The target is a Pasteurellaceae protein containing a colicin D immunity protein domain: MTELLKLAIDFHNKKISVNEFQELYLDKWNGGTKGATQDEQNKEISIYYATECYNPNGIYLHNGEIDEVQLRKEIAEHLRELKLVD
The binder is a nanobody of 124 residues, and its starting sequence was: EVQLVESGGGLVQPGGSLRLSCAASGRTDNVWYVGWYRQAPGKGRELVAGISLIRGRIGYADSVKGRFTISRDNAKNTLYLQMNSLRPEDTAVYYCAFVGPEEGSPVRRVNPYWGQGTLVTVSS

Co-folded model of the target and the binder:
Amino acid sequence: MTELLKLAIDFHNKKISVNEFQELYLDKWNGGTKGATQDEQNKEISIYYATECYNPNGIYLHNGEIDEVQLRKEIAEHLRELKLVD
Amino acid sequence: EVQLVESGGGLVQPGGSLRLSCAASGRTDNVWYVGWYRQAPGKGRELVAGISLIRGRIGYADSVKGRFTISRDNAKNTLYLQMNSLRPEDTAVYYCAFVGPEEGSPVRRVNPYWGQGTLVTVSS
């Protein structure tokens, strides 16, 4: 299990806040984990995409931005497809 | 729907430089991420450098920071990788990727388009 996917699992399990997750994921992300499967890398990139689109100020979303509810939905789906969460 | 052609690979001595190009054609208007990946013999594909077009972030693998520079020419729809101070461990087939959303998905999914690759060999 990659460091990025472990971070996403911790966020999914509410071990870290959404703003902590965004900061950590974007800071750790360097294009995907070396040695990860292609499917894992695609999910890491998809999660990066969603996390870049997350705006902490959900009231003032610009075009293409998402709030925490949508971010959690998208990350959960990616993790389920990898069979890493229920 | 996107076609990618890499060029600029070749044989180079350690410490040398190469510049890779990736010419894109087709529908690139919804691409949000572009990058260079590489795959060494017997190893998995790994990212080398990438540009997120959402926030303009540029990222590099730790192994290439300070030596490689990714850049983009929007007018020519071309992605570049300047590789300096090359090492034998940089030997790999280099692929460019243009990544956009997969249509019809309620969540953000990627749909990467890949080129056929260009070989870089750094002989020691």

Everything said here about structure and binding is inferred by computation; none of it was observed in an experiment. Binder residues are numbered sequentially along the chain, not by an antibody scheme.

Proteins of this family are known for protecting bacteria from colicin D, a toxin that cuts transfer RNA. The site combines a greasy, aromatic patch on one helix (I45, Y48, Y49) with acidic residues around it (E52, E74, E77, E81) and a loop running through W29, N30 and G31. In the starting model, W32 in the binder's CDR1 lay against the aromatic patch, and Y33 beside it touched W29. From CDR2, R55 and R57 reached toward E52. CDR3 supplied R108, close to E74, and R109, close to E77 and E81. Framework residues R45, E46 and L47 lined the loop side.

Step 1 was R108Q, in CDR3. Introduced into the binder, it gave a predicted affinity that was badly compromised. R108 had paired its charge with target E74, hydrogen-bonded through its side chain to the backbone of G64, and rested against Y49, A50 and C53. Glutamine is polar but uncharged, so losing the pairing with E74 probably hurt. The model did not place Q108 reliably, so its own contacts can't be read. The starting design remained the current lead.

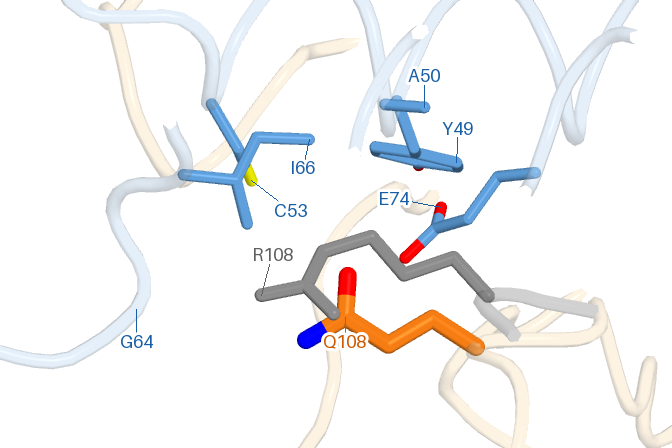
Close-up of R108Q, with the old side chain in gray, the new one in orange and target residues Y49, A50, C53, G64, I66 and E74 in blue. Each close-up shows one of several predicted models, with close polar atoms joined by dashes; the description keeps to bonds found in a majority of the models.

Step 2 was R108D, at the same position. Introduced into the current lead, it produced a large predicted loss in binding to the target. Aspartate is short and negative, and R108 had sat beside the negative E74, so the likely problem was repulsion where there had been attraction. Again the new residue's placement was too uncertain to interpret. The lead did not change.

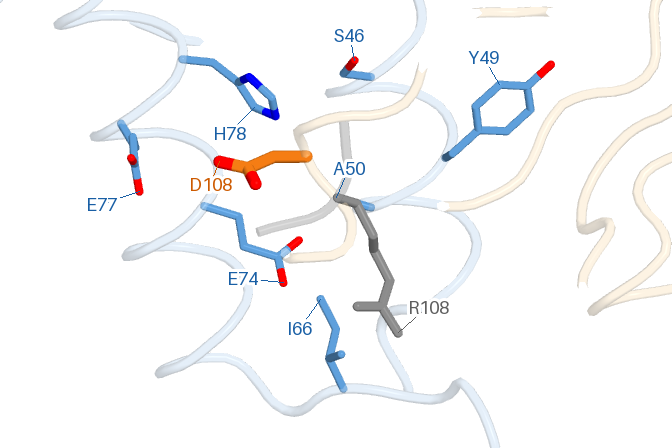
Close-up of R108D, with target residues S46, Y49, A50, I66, E74, E77 and H78.

Step 3 was R109Y, one residue along CDR3. The edit was predicted to destabilize the complex with the target, by a plain margin. R109 had made salt bridges with E77 and E81, though it also sat near K43, which carries the same charge. Tyrosine gave up the charge, but Y109 had no dependable placement, so the contacts leave the cause open. The edit was dropped.

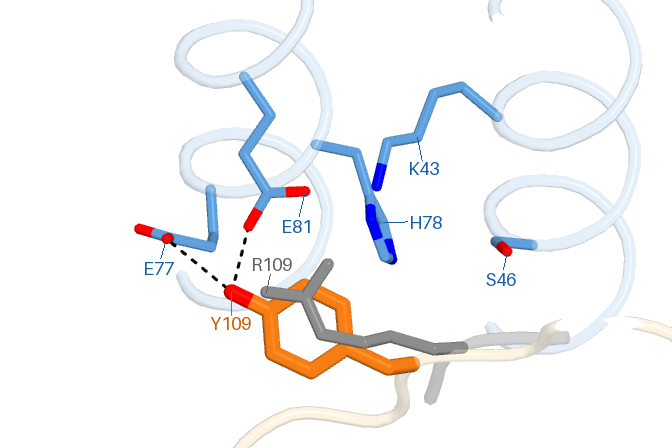
Close-up of R109Y, with target residues K43, S46, E77, H78 and E81.

Step 4 was W32F, in CDR1. As a result, predicted affinity toward the target was plainly gained. F32 touched the same three residues as W32 had: I45, Y48 and Y49. A smaller aromatic ring may simply suit this patch better, but the unchanged contacts do not prove it. The current lead now carried F32.

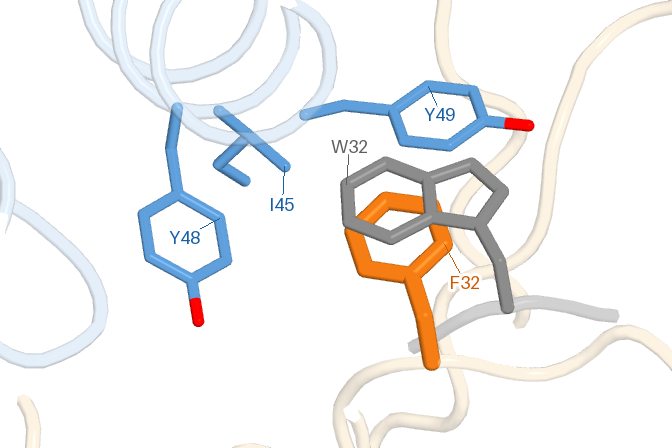
Close-up of W32F, with target residues I45, Y48 and Y49.

Step 5 joined R55F + V107L, one edit in CDR2 and one in CDR3. Introduced together, they gave a predicted affinity that was compromised. F55 still lay against E52 but could no longer form R55's salt bridge with it, a likely cost. L107 stayed close to E74 and E77, near where V107 had been. With both changed at once, neither could be blamed alone. The lead stood.

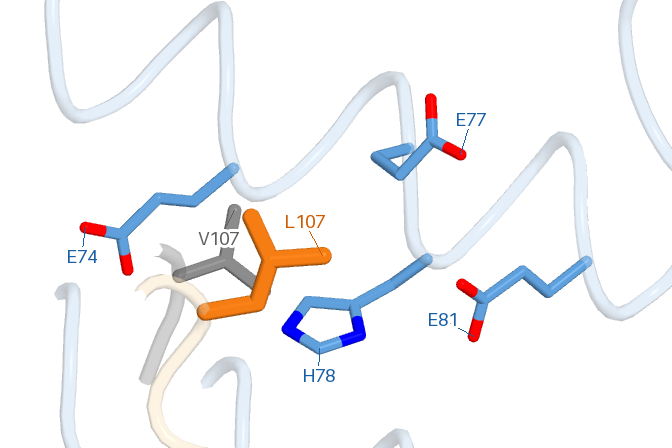
Close-up of V107L, with target residues E74, E77, H78 and E81.

Step 6 was S105T, in CDR3. Introduced into the current lead, it produced no net change in predicted binding to the target. Neither serine nor threonine held a steady contact with the target, so a small added methyl group had little to act on. The lead kept S105.

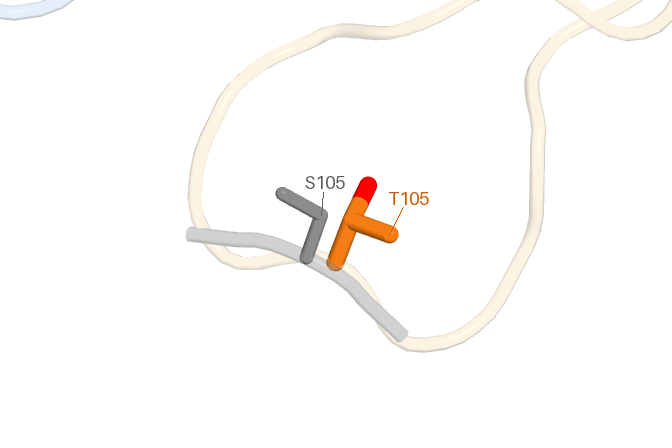
Close-up of S105T, where no target residue is close enough to be drawn.

Step 7 was E102T, also in CDR3. The edit was predicted to leave the complex with the target essentially unchanged. E102 had no lasting contact with the target and T102 found none, so removing a negative charge here seemed to matter little. E102 was retained.

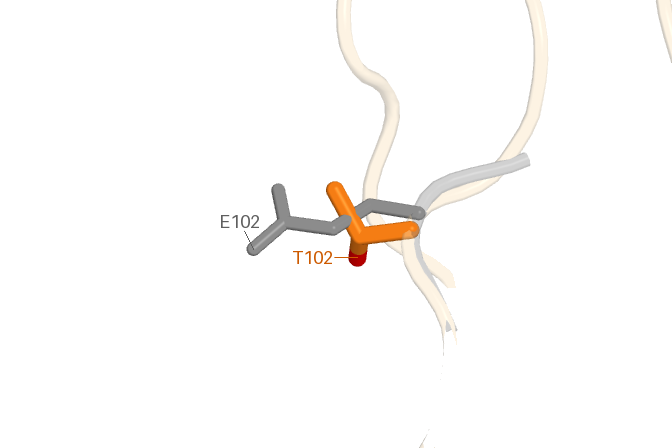
Close-up of E102T, where no target residue is close enough to be drawn.

Step 8 was R55V, in CDR2. As a result, predicted affinity toward the target was lost. Valine still touched E52, but it is short and uncharged, so the salt bridge from R55 was gone. That loss probably mattered here, with no second edit to confuse the reading. The current lead kept its arginine.

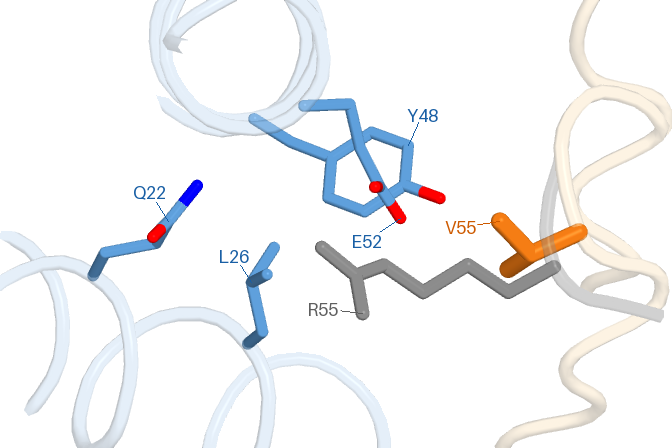
Close-up of R55V, with target residues Q22, L26, Y48 and E52.

Step 9 was R108K. Introduced into the binder, it gave a predicted affinity that was compromised, though less drastically than with glutamine or aspartate. K108 kept the contacts with Y49, A50, C53 and E74, along with the backbone hydrogen bonds to E74 and H78. It lost the salt bridge with E74 and the side-chain hydrogen bond to the backbone of G64. Positive charge alone, it seems, did not replace arginine. R108 stayed.

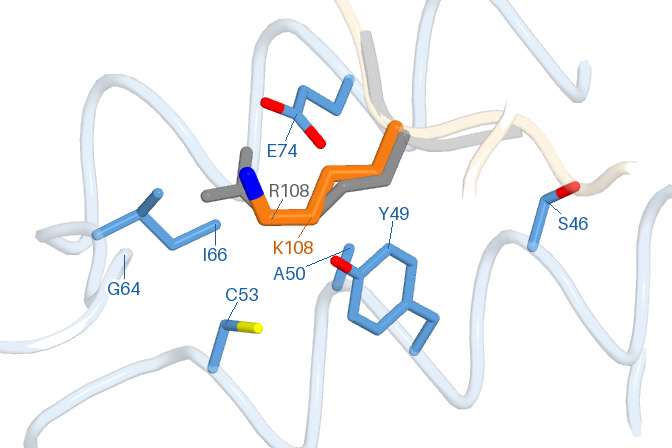
Close-up of R108K, with target residues S46, Y49, A50, C53, G64, I66 and E74.

Step 10 was R55Y. Introduced into the current lead, it produced a predicted loss in binding to the target. Y55 remained against E52 without the salt bridge, and its ring and hydroxyl did not appear to make up for the missing charge. The lead was unchanged.

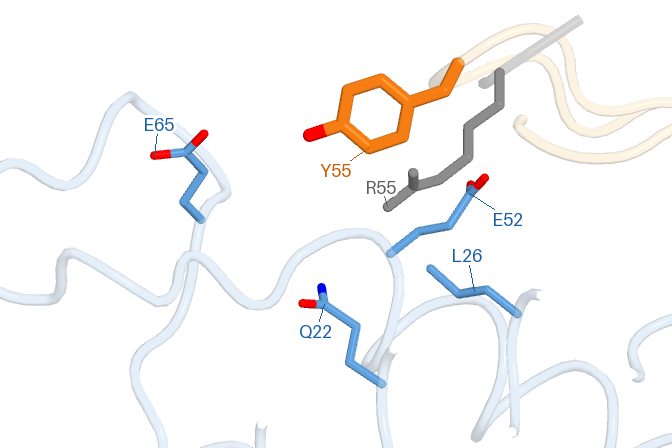
Close-up of R55Y, with target residues Q22, L26, E52 and E65.

Step 11 was R108Y. The edit was predicted to destabilize the complex with the target. This was despite a well-connected tyrosine: it touched Y49, A50, C53, E74 and I66, and its side chain still hydrogen-bonded to the backbone of G64. What it lacked was the charge pairing with E74, the likeliest reason for the drop. The lead again kept R108.

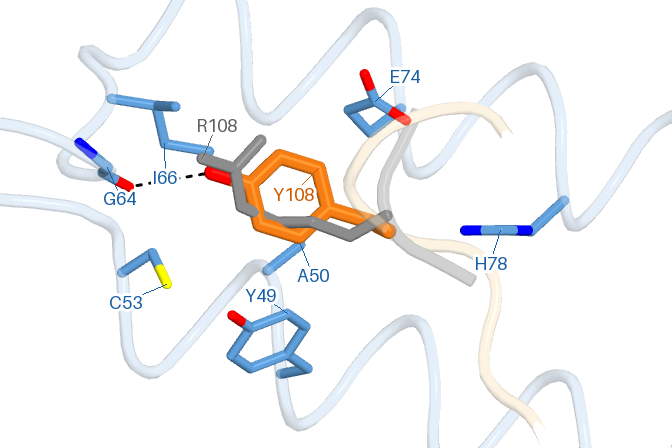
Close-up of R108Y, with target residues Y49, A50, C53, G64, I66, E74 and H78.

Step 12 was G59K, in CDR2. As a result, predicted affinity toward the target was gained. G59 had made only slight contact with N30, whereas the lysine side chain hydrogen-bonded to the backbone of D27. That new polar contact may explain the gain, though several neighboring contacts shifted too. K59 joined F32 in the current lead.

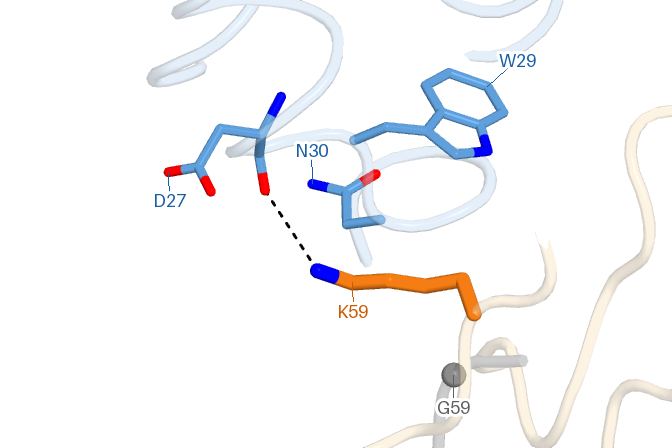
Close-up of G59K, with target residues D27, W29 and N30.

Step 13 joined Y33L + R109F, in CDR1 and CDR3. Together they gave a predicted affinity that was compromised. L33 still touched W29 but lost tyrosine's hydrogen bond to it and its contact with Y48. F109 lay against H78 and E81 without R109's salt bridges to E77 and E81. Lost polar contacts are a reasonable suspect, but the two edits can't be separated. Neither was kept.

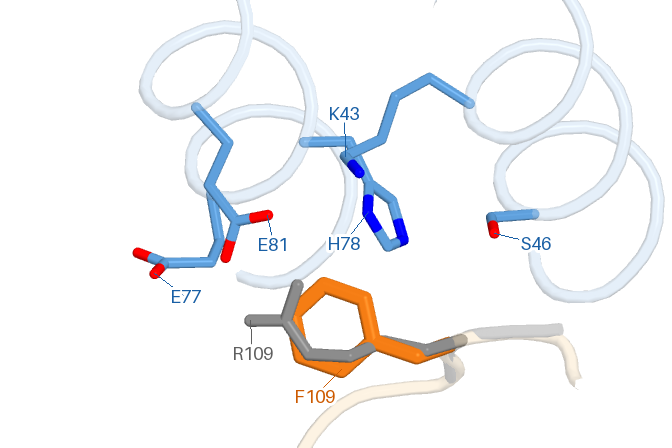
Close-up of R109F, with target residues K43, S46, E77, H78 and E81.

Step 14 was R55Y, now tried alongside K59. Introduced into this lead, it again produced a predicted loss in binding to the target. R55 had been hydrogen-bonding through its side chain to the backbone of E52 and Y54. Y55 kept its contact with E52 and gained a hydrogen bond to E65, but that probably did not offset the loss of a positive group beside an acidic residue. The lead held.

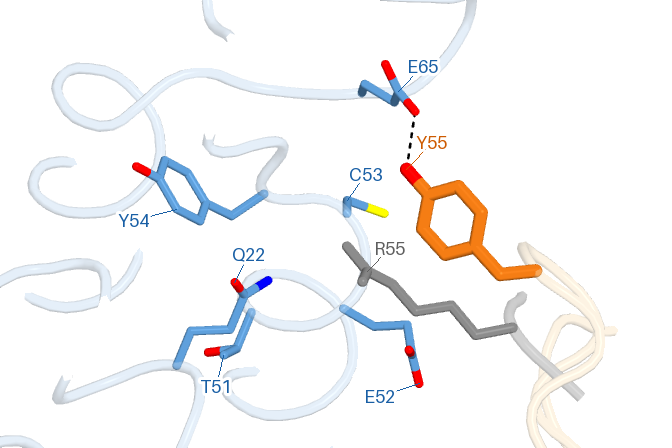
Close-up of R55Y, with target residues Q22, T51, E52, C53, Y54 and E65.

Step 15 joined K59G + P112I, the first undoing step 12 and the second in CDR3. The pair was predicted to stabilize the complex with the target. Residue 59 went back to slight contact with N30, while I112 settled against Q41 and I45, where P112 had only grazed N42. Since K59G simply reversed an edit that had been predicted to help, the gain most likely came from P112I, through added greasy contact with I45. The new lead carried F32, G59 and I112.

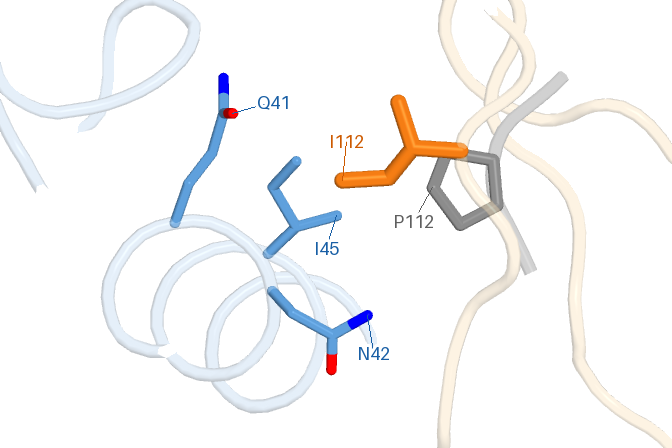
Close-up of P112I, with target residues Q41, N42 and I45.

Step 16 joined Y33W + V99L, in CDR1 and CDR3. As a result, predicted affinity toward the target was lost. W33 moved from G31 to Y48, and L99 still touched I45 as V99 had. Extra bulk at either position could have disturbed the fit, but the contacts do not say which edit was responsible. Y33 and V99 remained.

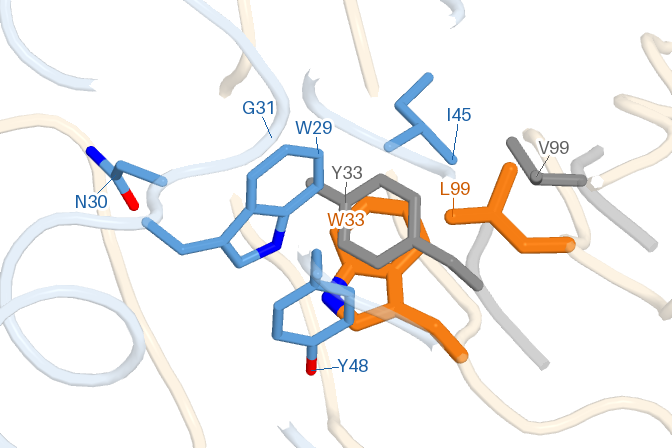
Close-up of Y33W and V99L, with target residues W29, N30, G31, I45 and Y48.

Step 17 was R109Y, revisited in the improved background. Introduced into the binder, it gave a predicted affinity that was conserved. This time Y109 was clearly placed, against H78 and E81 with a hydrogen bond to E81, which may have compensated for R109's lost salt bridges. With no gain to carry forward, the lead kept R109.

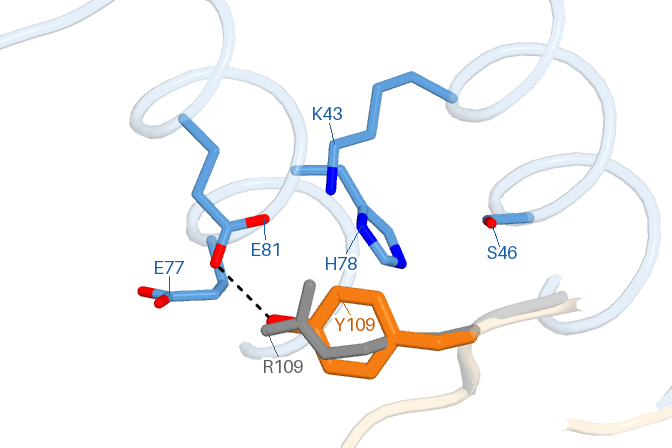
Close-up of R109Y, with target residues K43, S46, E77, H78 and E81.

The overall best was therefore the design from step 15, which differs from the start by W32F and P112I and was predicted to bind far better: EVQLVESGGGLVQPGGSLRLSCAASGRTDNVFYVGWYRQAPGKGRELVAGISLIRGRIGYADSVKGRFTISRDNAKNTLYLQMNSLRPEDTAVYYCAFVGPEEGSPVRRVNIYWGQGTLVTVSS

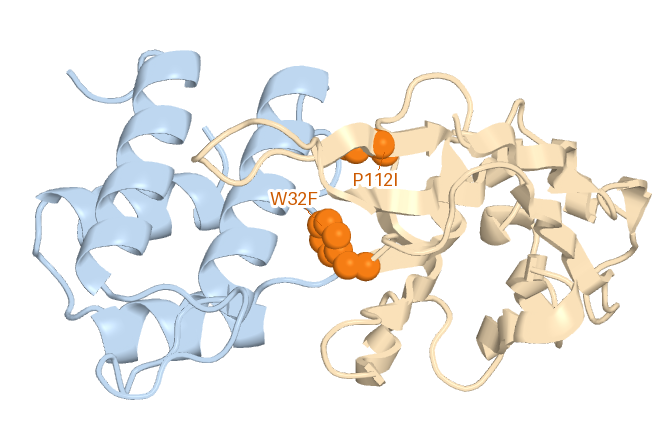
The whole final complex, with the target in pale blue, the binder in pale orange and the side chains that differ from the start as orange spheres.

What does this target want from a binder? The predictions favor arginine at 108 most firmly: glutamine, aspartate, lysine and tyrosine all fared worse, and each lost the salt bridge with E74. They also favor arginine at 55, beside E52, since valine and tyrosine lost ground on their own and phenylalanine did so in a pair. At 32 they favor phenylalanine over tryptophan against I45, Y48 and Y49, and at 112 a greasy side chain such as isoleucine near I45.

Other positions call for more caution. R109 faces E77 and E81, but tyrosine there was predicted worse in one background and equal in another. Lysine at 59 helped once, yet the best design does without it. Y33 and V99 are best left alone for now, as their replacements were tested only in losing pairs. Positions 102 and 105 tolerated the one change each received. Above all, the predictions advise against giving up positive charge beside E52 and E74, and against assuming that a side chain which keeps its contacts also keeps its affinity.